Side-chain replacements in a nanobody directed at a DUF4176 protein

The site on this target, a DUF4176 domain-containing protein from Bacillota, posed a mixed chemical problem. Aromatic and aliphatic side chains lay among charged ones on a largely helical surface bordered by strands, so a binder had to cover nonpolar groups while accommodating the charges beside them. All structures and binding outcomes here were computational predictions, and none was measured.

Target sequence: MLEIGSIVYLKKGTQKVMVVSRGAIFKQNGKEVLYDYSACLYPTGINPQELFYFNEENIDAILFSGFHDEEEERFQELYKEWHLNEGQKLEKGLIGSTKTTSNLGFE

Starting nanobody sequence: QVQLQESGGGLVQPGGSLRLSCAASGSTSSILRVGWYRQAPGKQRELVAAITSSGRTNYADSVKGRFTISRDNAKNTVYLQMNSLKPEDTAVYYCTAEGFRSNGQYWGQGTQVTVSS

Computed backbone of the complex, before any changes:
């Protein structure tokens, strides 16, 4: 699982992206879909209209792995447990289908 | 956002029982873990019990064997059954939730539990 701040190339992309979240859930066509990651452009950072949503199989290369401490280990353990019991019941989101109109509200 | 509402607190005699409830609403599909913390006056908050999305439980040593955490996914509610209550269990009990889609832990308003004769 990629850490926050990890920098990757996507298989269908030519620009570096930086991971900013793990587990993105959206409603698409009346159902909830799950992406493994959201990312922004590196090095320019977050633009709500230009976020990238992708899954593990969409990663071409990992250029940098983000900071990984005991809190990250605990988060990854809890997220993996959630994914096996809840998250895999959600439809997997497809790369390139997420033209979201700024549904990135801070909760 | 996740909103948490506790209920079930009150006054009880030593050796008695109470059942706390924590009803969750909002973005509940992203909740990773729900827990109960307590805070007595002048003390730091301490973990009492927690339950993960798979039902895996964790307890403070001081409550092990007396308290049971459980959940009802259909009602988005977590329960804390408190048996064999002691005066040292007197505190404000807070429900908390950890999620991956928001800025961290959410806390309920707290419910008072008082164990006194």
């Amino acid at each position: 699982m990629l850490e926050i701040g990890s920098i990757v190339y996507l298989k269908k992309g030519t620009q570096k992206v930086m991971v900013v979240s793990r587990g993105a859930i959206f409603k698409q066509n009346g159902k909830e879909v799950l992406y493994d990651y959201s990312a922004c452009l590196y090095p320019t950072g977050i633009n709500p209209q230009e976020l990238f949503y992708f899954n593990e199989e969409n990663i071409d290369a990992i250029l940098f792995s983000g900071f990984h401490d005991e809190e990250e280990e605990r988060f990854q353990e809890l997220y993996k447990e959630w994914h096996l019991n809840e998250g895999q019941k959600l439809e997997k989101g497809l790369i390139g289908s997420t033209k979201t109109t700024s549904n990135l509200g801070f909760e | 956002q996740v909103q948490l509402q506790e209920s079930g607190g009150g006054l009880v005699q030593p050796g008695g029982s109470l059942r706390l409830s924590c009803a969750a609403s909002g973005s509940t599909s992203s909740i990773l873990r729900v827990g109960w913390y307590r805070q007595a006056p002048g003390k730091q908050r301490e973990l009492v019990a927690a339950i993960t999305s798979s039902g895996r439980t964790n307890y403070a040593d001081s409550v092990k064997g007396r308290f049971t955490i459980s959940r009802d996914n259909a009602k988005n509610t977590v329960y804390l059954q408190m048996n064999s209550l002691k005066p040292e269990d007197t505190a404000v009990y807070y429900c908390t939730a950890e999620g991956f889609r928001s800025n961290g832990q959410y806390w309920g308003q707290g419910t008072q539990v008082t164990v006194s004769s």

Residues were numbered sequentially along each chain, not by an antibody scheme. Each mutant was made from and compared with the template, the best design up to that point. Replacements always refer to the nanobody, whose binding loops are CDR1, CDR2 and CDR3.

With Ser54 to Gly in place in CDR2, predicted binding was stronger than for the starting design. The serine had rested against target Glu81 and hydrogen-bonded to it, whereas glycine bonded to that residue through its backbone. Losing the side chain may have let the loop settle more comfortably against the helix. This mutant became the template.

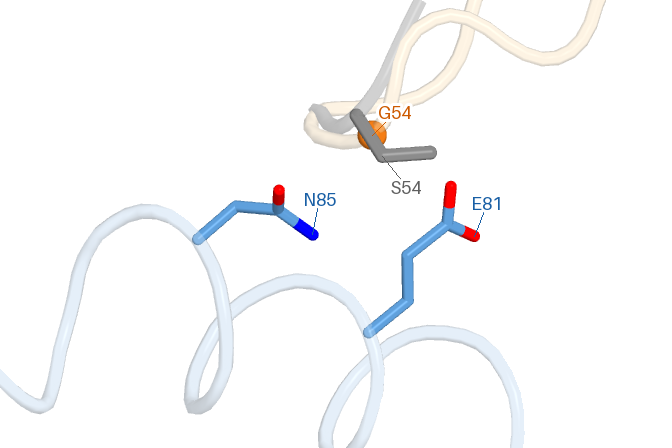
Ser54 to Gly near target Glu81 and Asn85, with the old side chain in gray, the new one in orange and target residues in blue. In every panel, a dashed line is a polar contact in that particular model; the discussion ignores those that don't recur across predictions.

Arg101 to Ser, in CDR3, rendered the binder more potent in the prediction. Arginine had donated a hydrogen bond to the backbone of target Ile25, while serine made no lasting contact. The contacts did not explain the gain, although immobilizing a long, charged side chain can cost more than one hydrogen bond returns. Ser101 was carried forward.

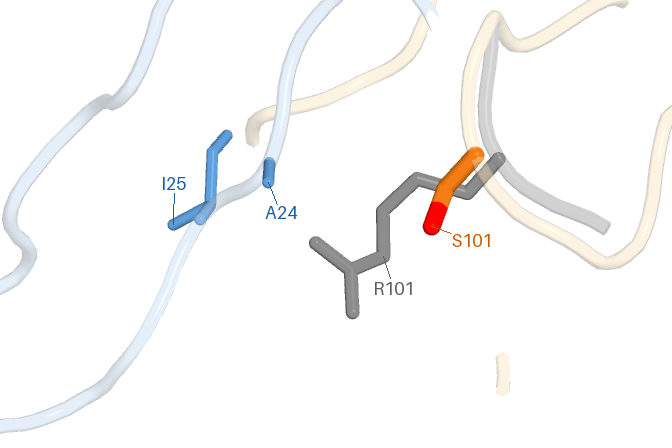
Arg101 to Ser near target Ala24 and Ile25.

When CDR2 took on Ser53 to Arg and Gly55 to Phe, the result was a large predicted loss of binding. Ser53 had lain against target Trp82 and hydrogen-bonded to its backbone, and Gly55 had only grazed Glu81. The mutant could not be placed reliably on the target. Either larger side chain might have disturbed the loop, and the pair was discarded.

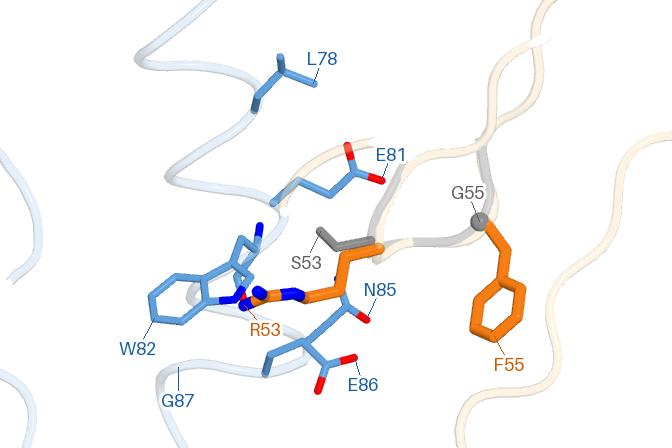
Ser53 to Arg and Gly55 to Phe, laid onto the template's pose near target Glu81, Trp82 and Glu86.

Ser29 to Leu, in CDR1, probably left the binder holding the target about as tightly, according to the model. A hydrogen bond to target Glu32 gave way to nonpolar contact with the same residue, and the backbone bond to Trp82 survived. The exchange appeared roughly even, and the template kept its serine.

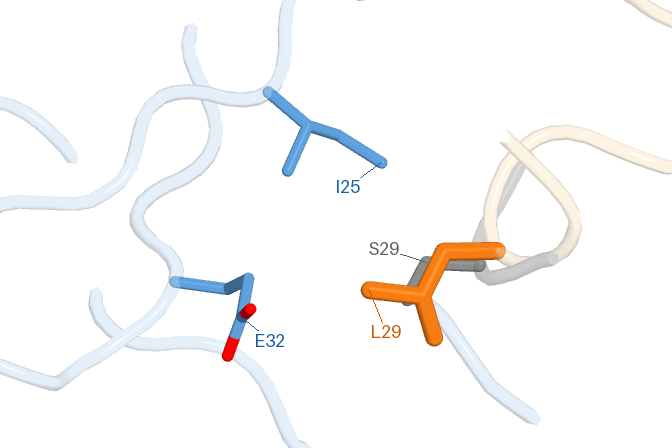
Ser29 to Leu near target Ile25 and Glu32.

Introducing Leu32 to His in CDR1 and Gly54 to Arg in CDR2 sharply lowered predicted binding. Leu32 had nestled among target Phe75, Leu78, Tyr79 and Trp82, and the mutant yielded no dependable bound structure. A polar imidazole in that hydrophobic patch and a long side chain at position 54 were both plausible causes. Neither was kept.

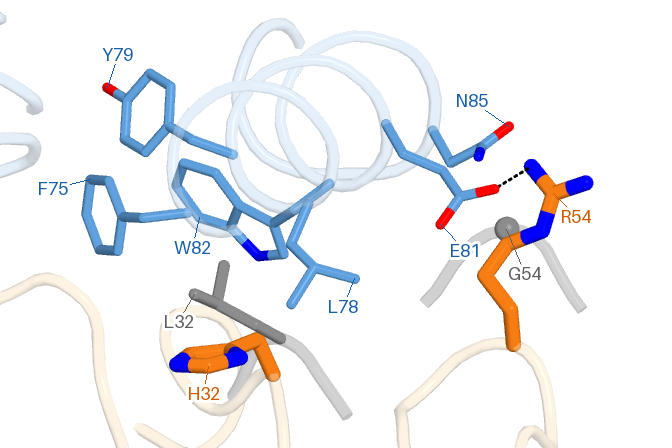
Leu32 to His and Gly54 to Arg near target Phe75, Leu78, Tyr79, Glu81 and Trp82.

With Thr52 to Gly and Ser53 to Leu in CDR2, modelled binding was far weaker than for the template. Thr52 had touched target Leu78 and hydrogen-bonded to Glu81. The replacements removed neighboring hydroxyl groups that presumably anchored the loop to the helix, and the binding orientation became uncertain. The template was unchanged.

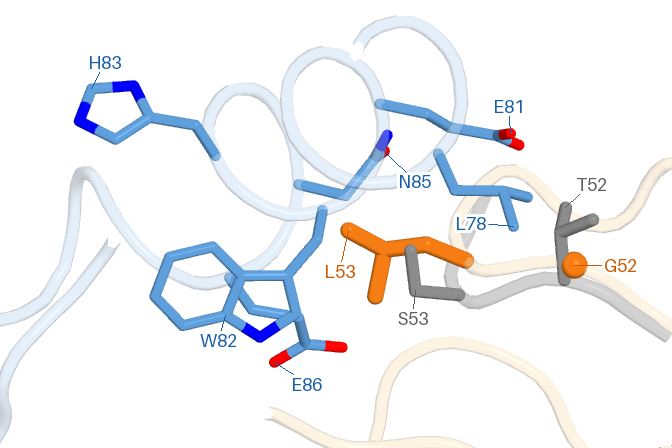
Thr52 to Gly and Ser53 to Leu, laid onto the template's pose near target Leu78, Glu81 and Trp82.

Ser53 to Trp on its own rendered the binder much less potent in the prediction. No convincing complex emerged, so a change at this position alone was enough to unsettle the model. The indole probably could not reproduce the serine's close, hydrogen-bonded approach to the backbone of target Trp82. Serine was retained.

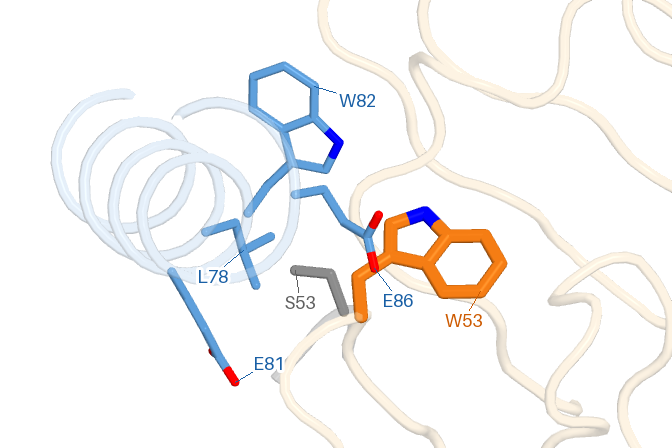
Ser53 to Trp near target Leu78, Glu81, Trp82 and Glu86.

When the binder took on Arg56 to Ser in CDR2, the result was a predicted loss of binding. Arginine had lain along target Glu81 and formed a salt bridge with it. Serine still offered that glutamate a hydrogen bond, but a neutral hydroxyl was apparently a poor substitute for a positive charge. Binder Thr52 also lost contact with Leu78, and the mutant was set aside.

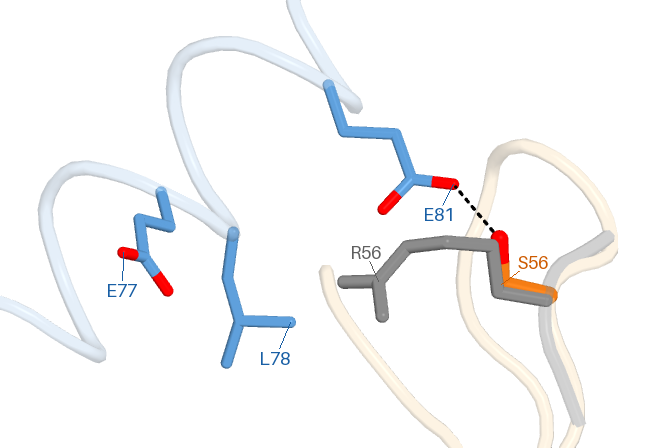
Arg56 to Ser near target Glu77, Leu78 and Glu81.

Ile31 to Val in CDR1, together with Ser53 to Asp, probably left the binder holding the target far less tightly, as the model found no trustworthy placement. Ile31 had only skimmed target Trp82. Aspartate cannot normally donate the hydrogen bond that serine did, and it would bring negative charge near Glu81 and Glu86. It was the likelier cause, though not tested alone, and both replacements were dropped.

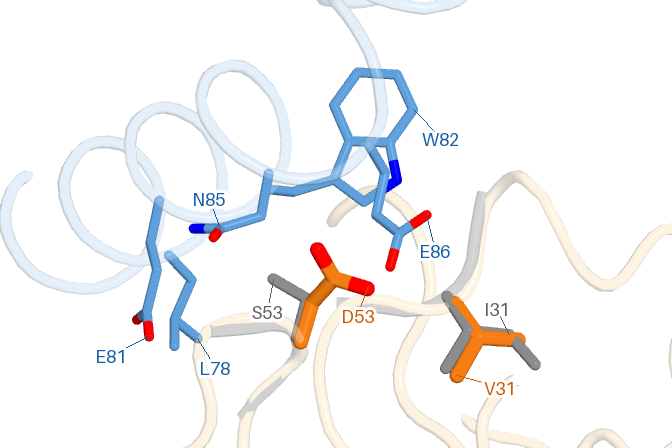
Ile31 to Val and Ser53 to Asp, laid onto the template's pose near target Glu81, Trp82 and Glu86.

Introducing Leu32 to Pro and Arg33 to Glu in CDR1 greatly lowered computed binding. Proline held onto target Trp82 but gave up Phe75, Leu78 and Tyr79. Glutamate removed the like-charge pairing between binder Arg33 and target Arg74, yet hardly reached Leu78, against which the arginine had rested. In CDR3, Glu98 lost its salt bridge to Arg74, and Phe100 drew away from Gly23 and Ile25. The disruption thus spread beyond CDR1, and the pair was not adopted.

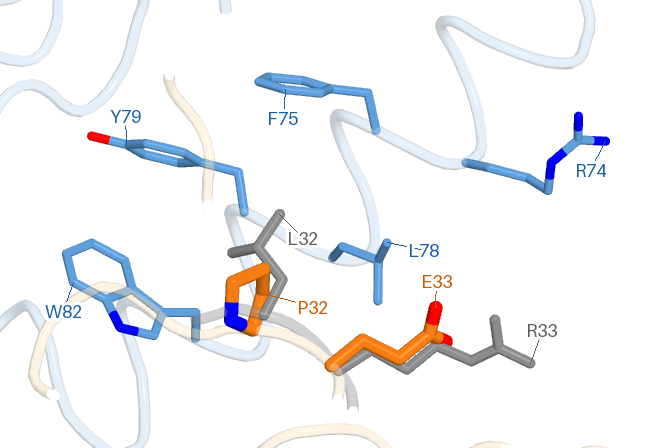
Leu32 to Pro and Arg33 to Glu near target Arg74, Phe75, Leu78, Tyr79 and Trp82.

With Ile31 to Leu in CDR1 and Phe100 to Val in CDR3, predicted binding was much weaker than for the template. The nanobody sat differently, and the faint contact at position 31 moved from target Trp82 to Leu78. Phe100 had spanned from Gly23 and Ile25 to Phe75, Tyr79 and Trp82, whereas valine met only the helix, including Leu78. The template stood.

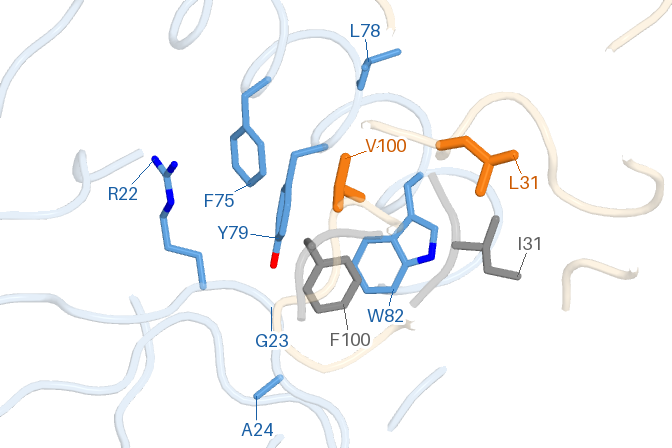
Ile31 to Leu and Phe100 to Val near target Gly23, Phe75, Leu78, Tyr79 and Trp82.

Phe100 to Val alone rendered the binder far less potent in the model. The orientation again shifted, and contact with target Gly23 and Ile25 was again lost, so this replacement sufficed to account for the preceding result. Valine, although hydrophobic, seemed too short to bridge the helix and the adjacent strand. Phenylalanine stayed.

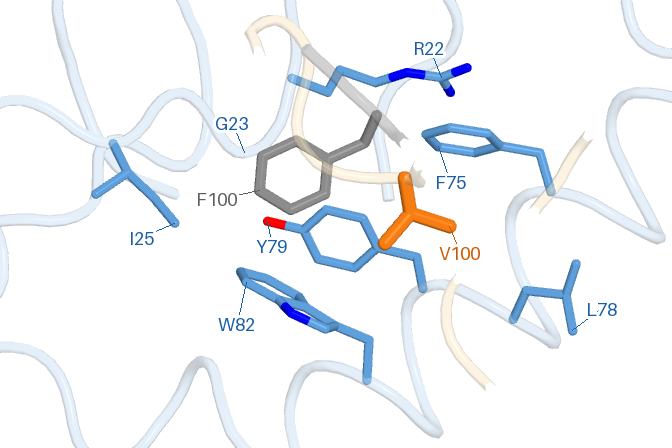
Phe100 to Val near target Gly23, Ile25, Phe75, Tyr79 and Trp82.

When the binder took on Arg56 to Leu, the result was a decline in predicted binding. Leucine still leaned on target Glu81 but could form no salt bridge, which suggested that covering the glutamate was not enough. The replacement was not kept.

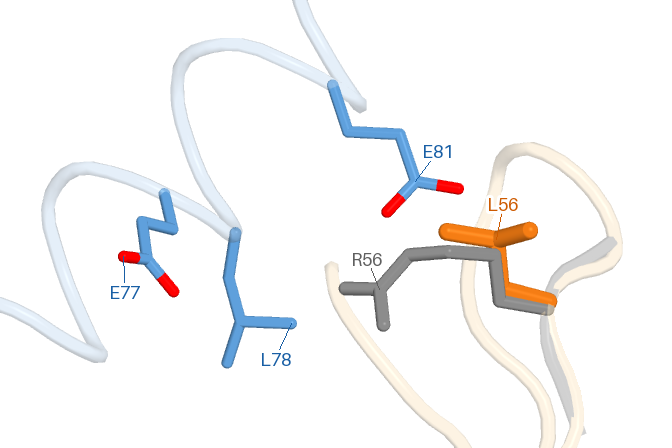
Arg56 to Leu near target Glu77, Leu78 and Glu81.

Arg56 to Met probably left the binder holding the target less tightly, by the same computation. Methionine, long and flexible like arginine, stayed against target Glu81, while binder Thr52 slipped off Leu78. The loss shared by serine, leucine and methionine was the salt bridge, which pointed to charge as the useful property. Arginine remained.

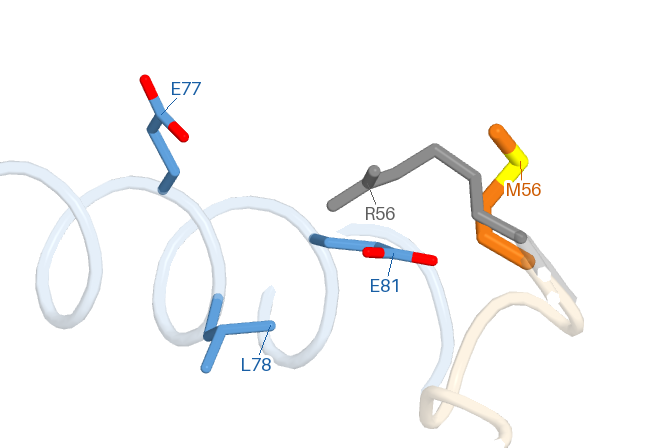
Arg56 to Met near target Glu77, Leu78 and Glu81.

Introducing Leu32 to Tyr lowered predicted binding by a wide margin. Tyrosine reached target Phe75 and Leu78 but not Tyr79 or Trp82. Binder Thr52, Glu98 and Phe100 also lost their respective contacts with Leu78, Arg74 and Gly23. The patch appeared to need leucine's particular shape, which neither this larger ring nor proline had matched. The mutant was discarded.

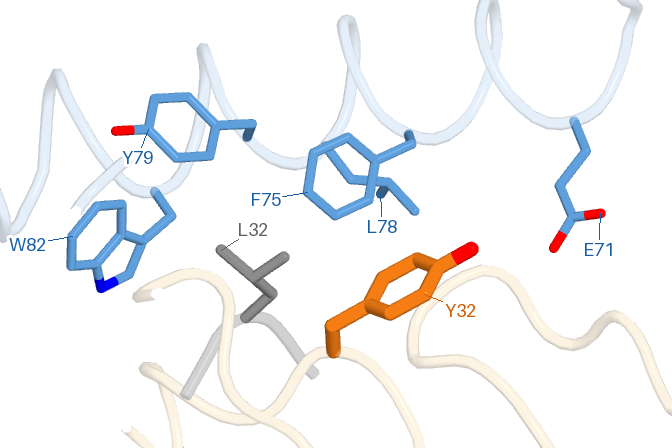
Leu32 to Tyr near target Phe75, Leu78, Tyr79 and Trp82.

With Ser29 to Tyr in CDR1 and Gly54 to Thr in CDR2, computed binding was far weaker than for the template. The bound arrangement was too uncertain to interpret. Tyrosine may have been too large beside target Glu32, or the branched threonine may have hindered the backbone's approach to Glu81. Neither was carried forward.

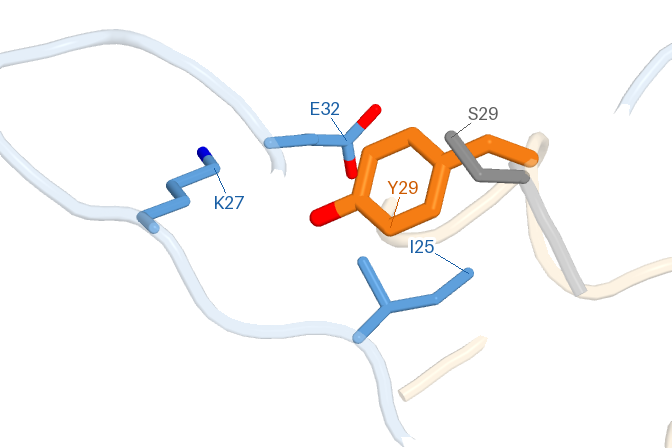
Ser29 to Tyr, laid onto the template's pose near target Ile25, Lys27 and Glu32.

Arg33 to Ile in CDR1, with Ser53 to Phe in CDR2, rendered the binder less potent in the prediction. Isoleucine kept contact with target Leu78 without placing a positive charge near Arg74. Phenylalanine spread across Trp82, Asn85 and Glu86 but forfeited the serine's hydrogen bond. A large ring could therefore fit at position 53 in this context, making the missing bond a more consistent explanation for losses there than bulk alone. The effect of Ile33 was not isolated, and the template was retained.

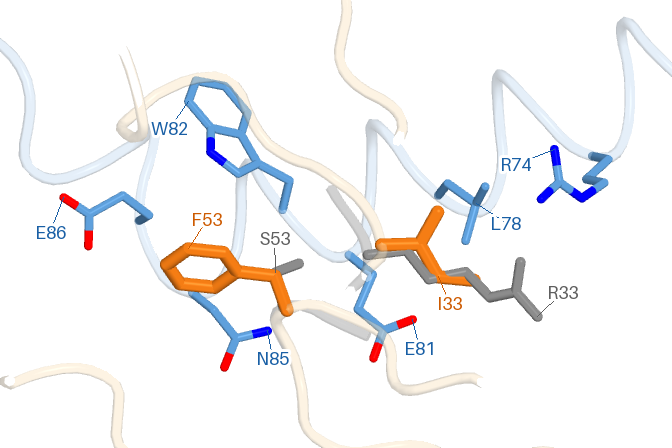
Arg33 to Ile and Ser53 to Phe near target Arg74, Leu78, Trp82, Asn85 and Glu86.

When the binder took on Val34 to Thr in CDR1 and Ser102 to Gly in CDR3, the result was a predicted improvement in binding. Neither original residue had steadily engaged the target. Thr34 remained out of contact, and Gly102 only brushed target Glu107. Binder Thr52 settled against Glu81, while Arg56 eased away from it but kept the salt bridge. These small shifts did not explain the gain, which may have reflected loop conformation. Both replacements entered the template.

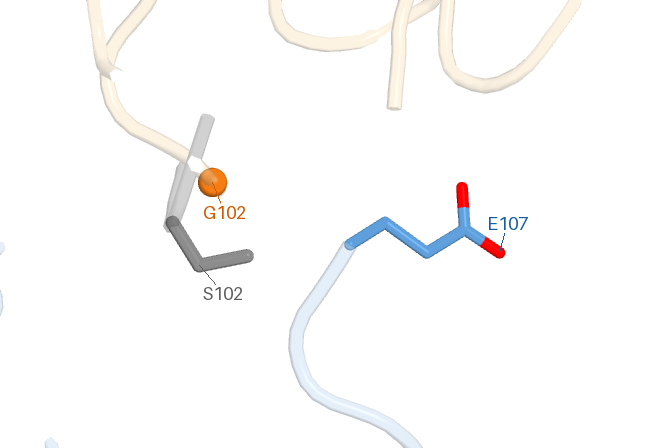
Ser102 to Gly near target Glu107.

Ser29 to Leu in CDR1, combined with Gly99 to Thr in CDR3, probably left the binder holding the target more tightly, as modelled. Leucine again gave up the hydrogen bond to target Glu32, now resting against both Glu32 and Ile25 and preserving the backbone bond to Trp82. Thr99 lightly touched Phe75, where glycine had made no stable contact. Because Leu29 had been neutral in an earlier template, the gain may have depended on Thr99 or on the intervening changes. Both replacements were kept.

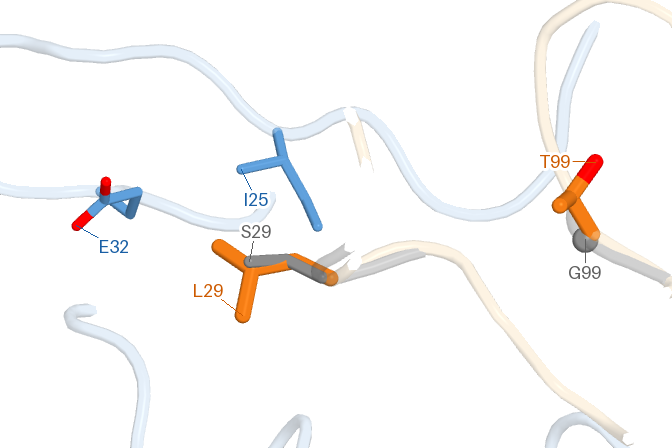
Ser29 to Leu and Gly99 to Thr, with target Ile25 and Glu32.

This last mutant was the best design overall, with a confidently modelled interface and far stronger predicted binding than the starting nanobody. It carried Ser29 to Leu, Val34 to Thr, Ser54 to Gly, Gly99 to Thr, Arg101 to Ser and Ser102 to Gly.

Final nanobody sequence: QVQLQESGGGLVQPGGSLRLSCAASGSTLSILRTGWYRQAPGKQRELVAAITSGGRTNYADSVKGRFTISRDNAKNTVYLQMNSLKPEDTAVYYCTAETFSGNGQYWGQGTQVTVSS

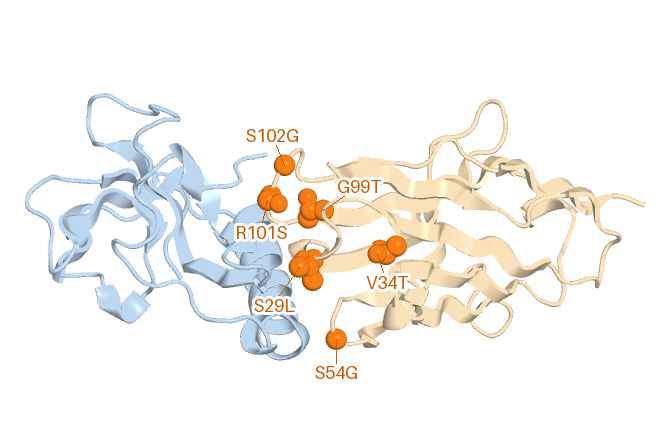
The final complex, with the target in pale blue, the binder in pale orange and side chains that differ from the start as orange spheres.

Taken together, the predictions favored a closely fitted hydrophobic center. Binder Leu32 sat among target Phe75, Leu78, Tyr79 and Trp82, and the ring of Phe100 extended from that patch to Gly23 and Ile25. Around it, they favored a small hydrogen-bond donor at position 53 for the backbone of Trp82, and glycine at 54 and a positive charge at 56 for Glu81. The hydrogen bond from Thr52 to Glu81 and the salt bridge from Glu98 to Arg74 persisted in every template, though neither was tested alone. Serine was preferred to arginine at 101, and leucine suited 29 alongside Thr34, Thr99 and Gly102. The changes to avoid were a large ring or other change of shape at 32, a short side chain at 100, loss of the hydroxyl at 53 and a neutral residue at 56.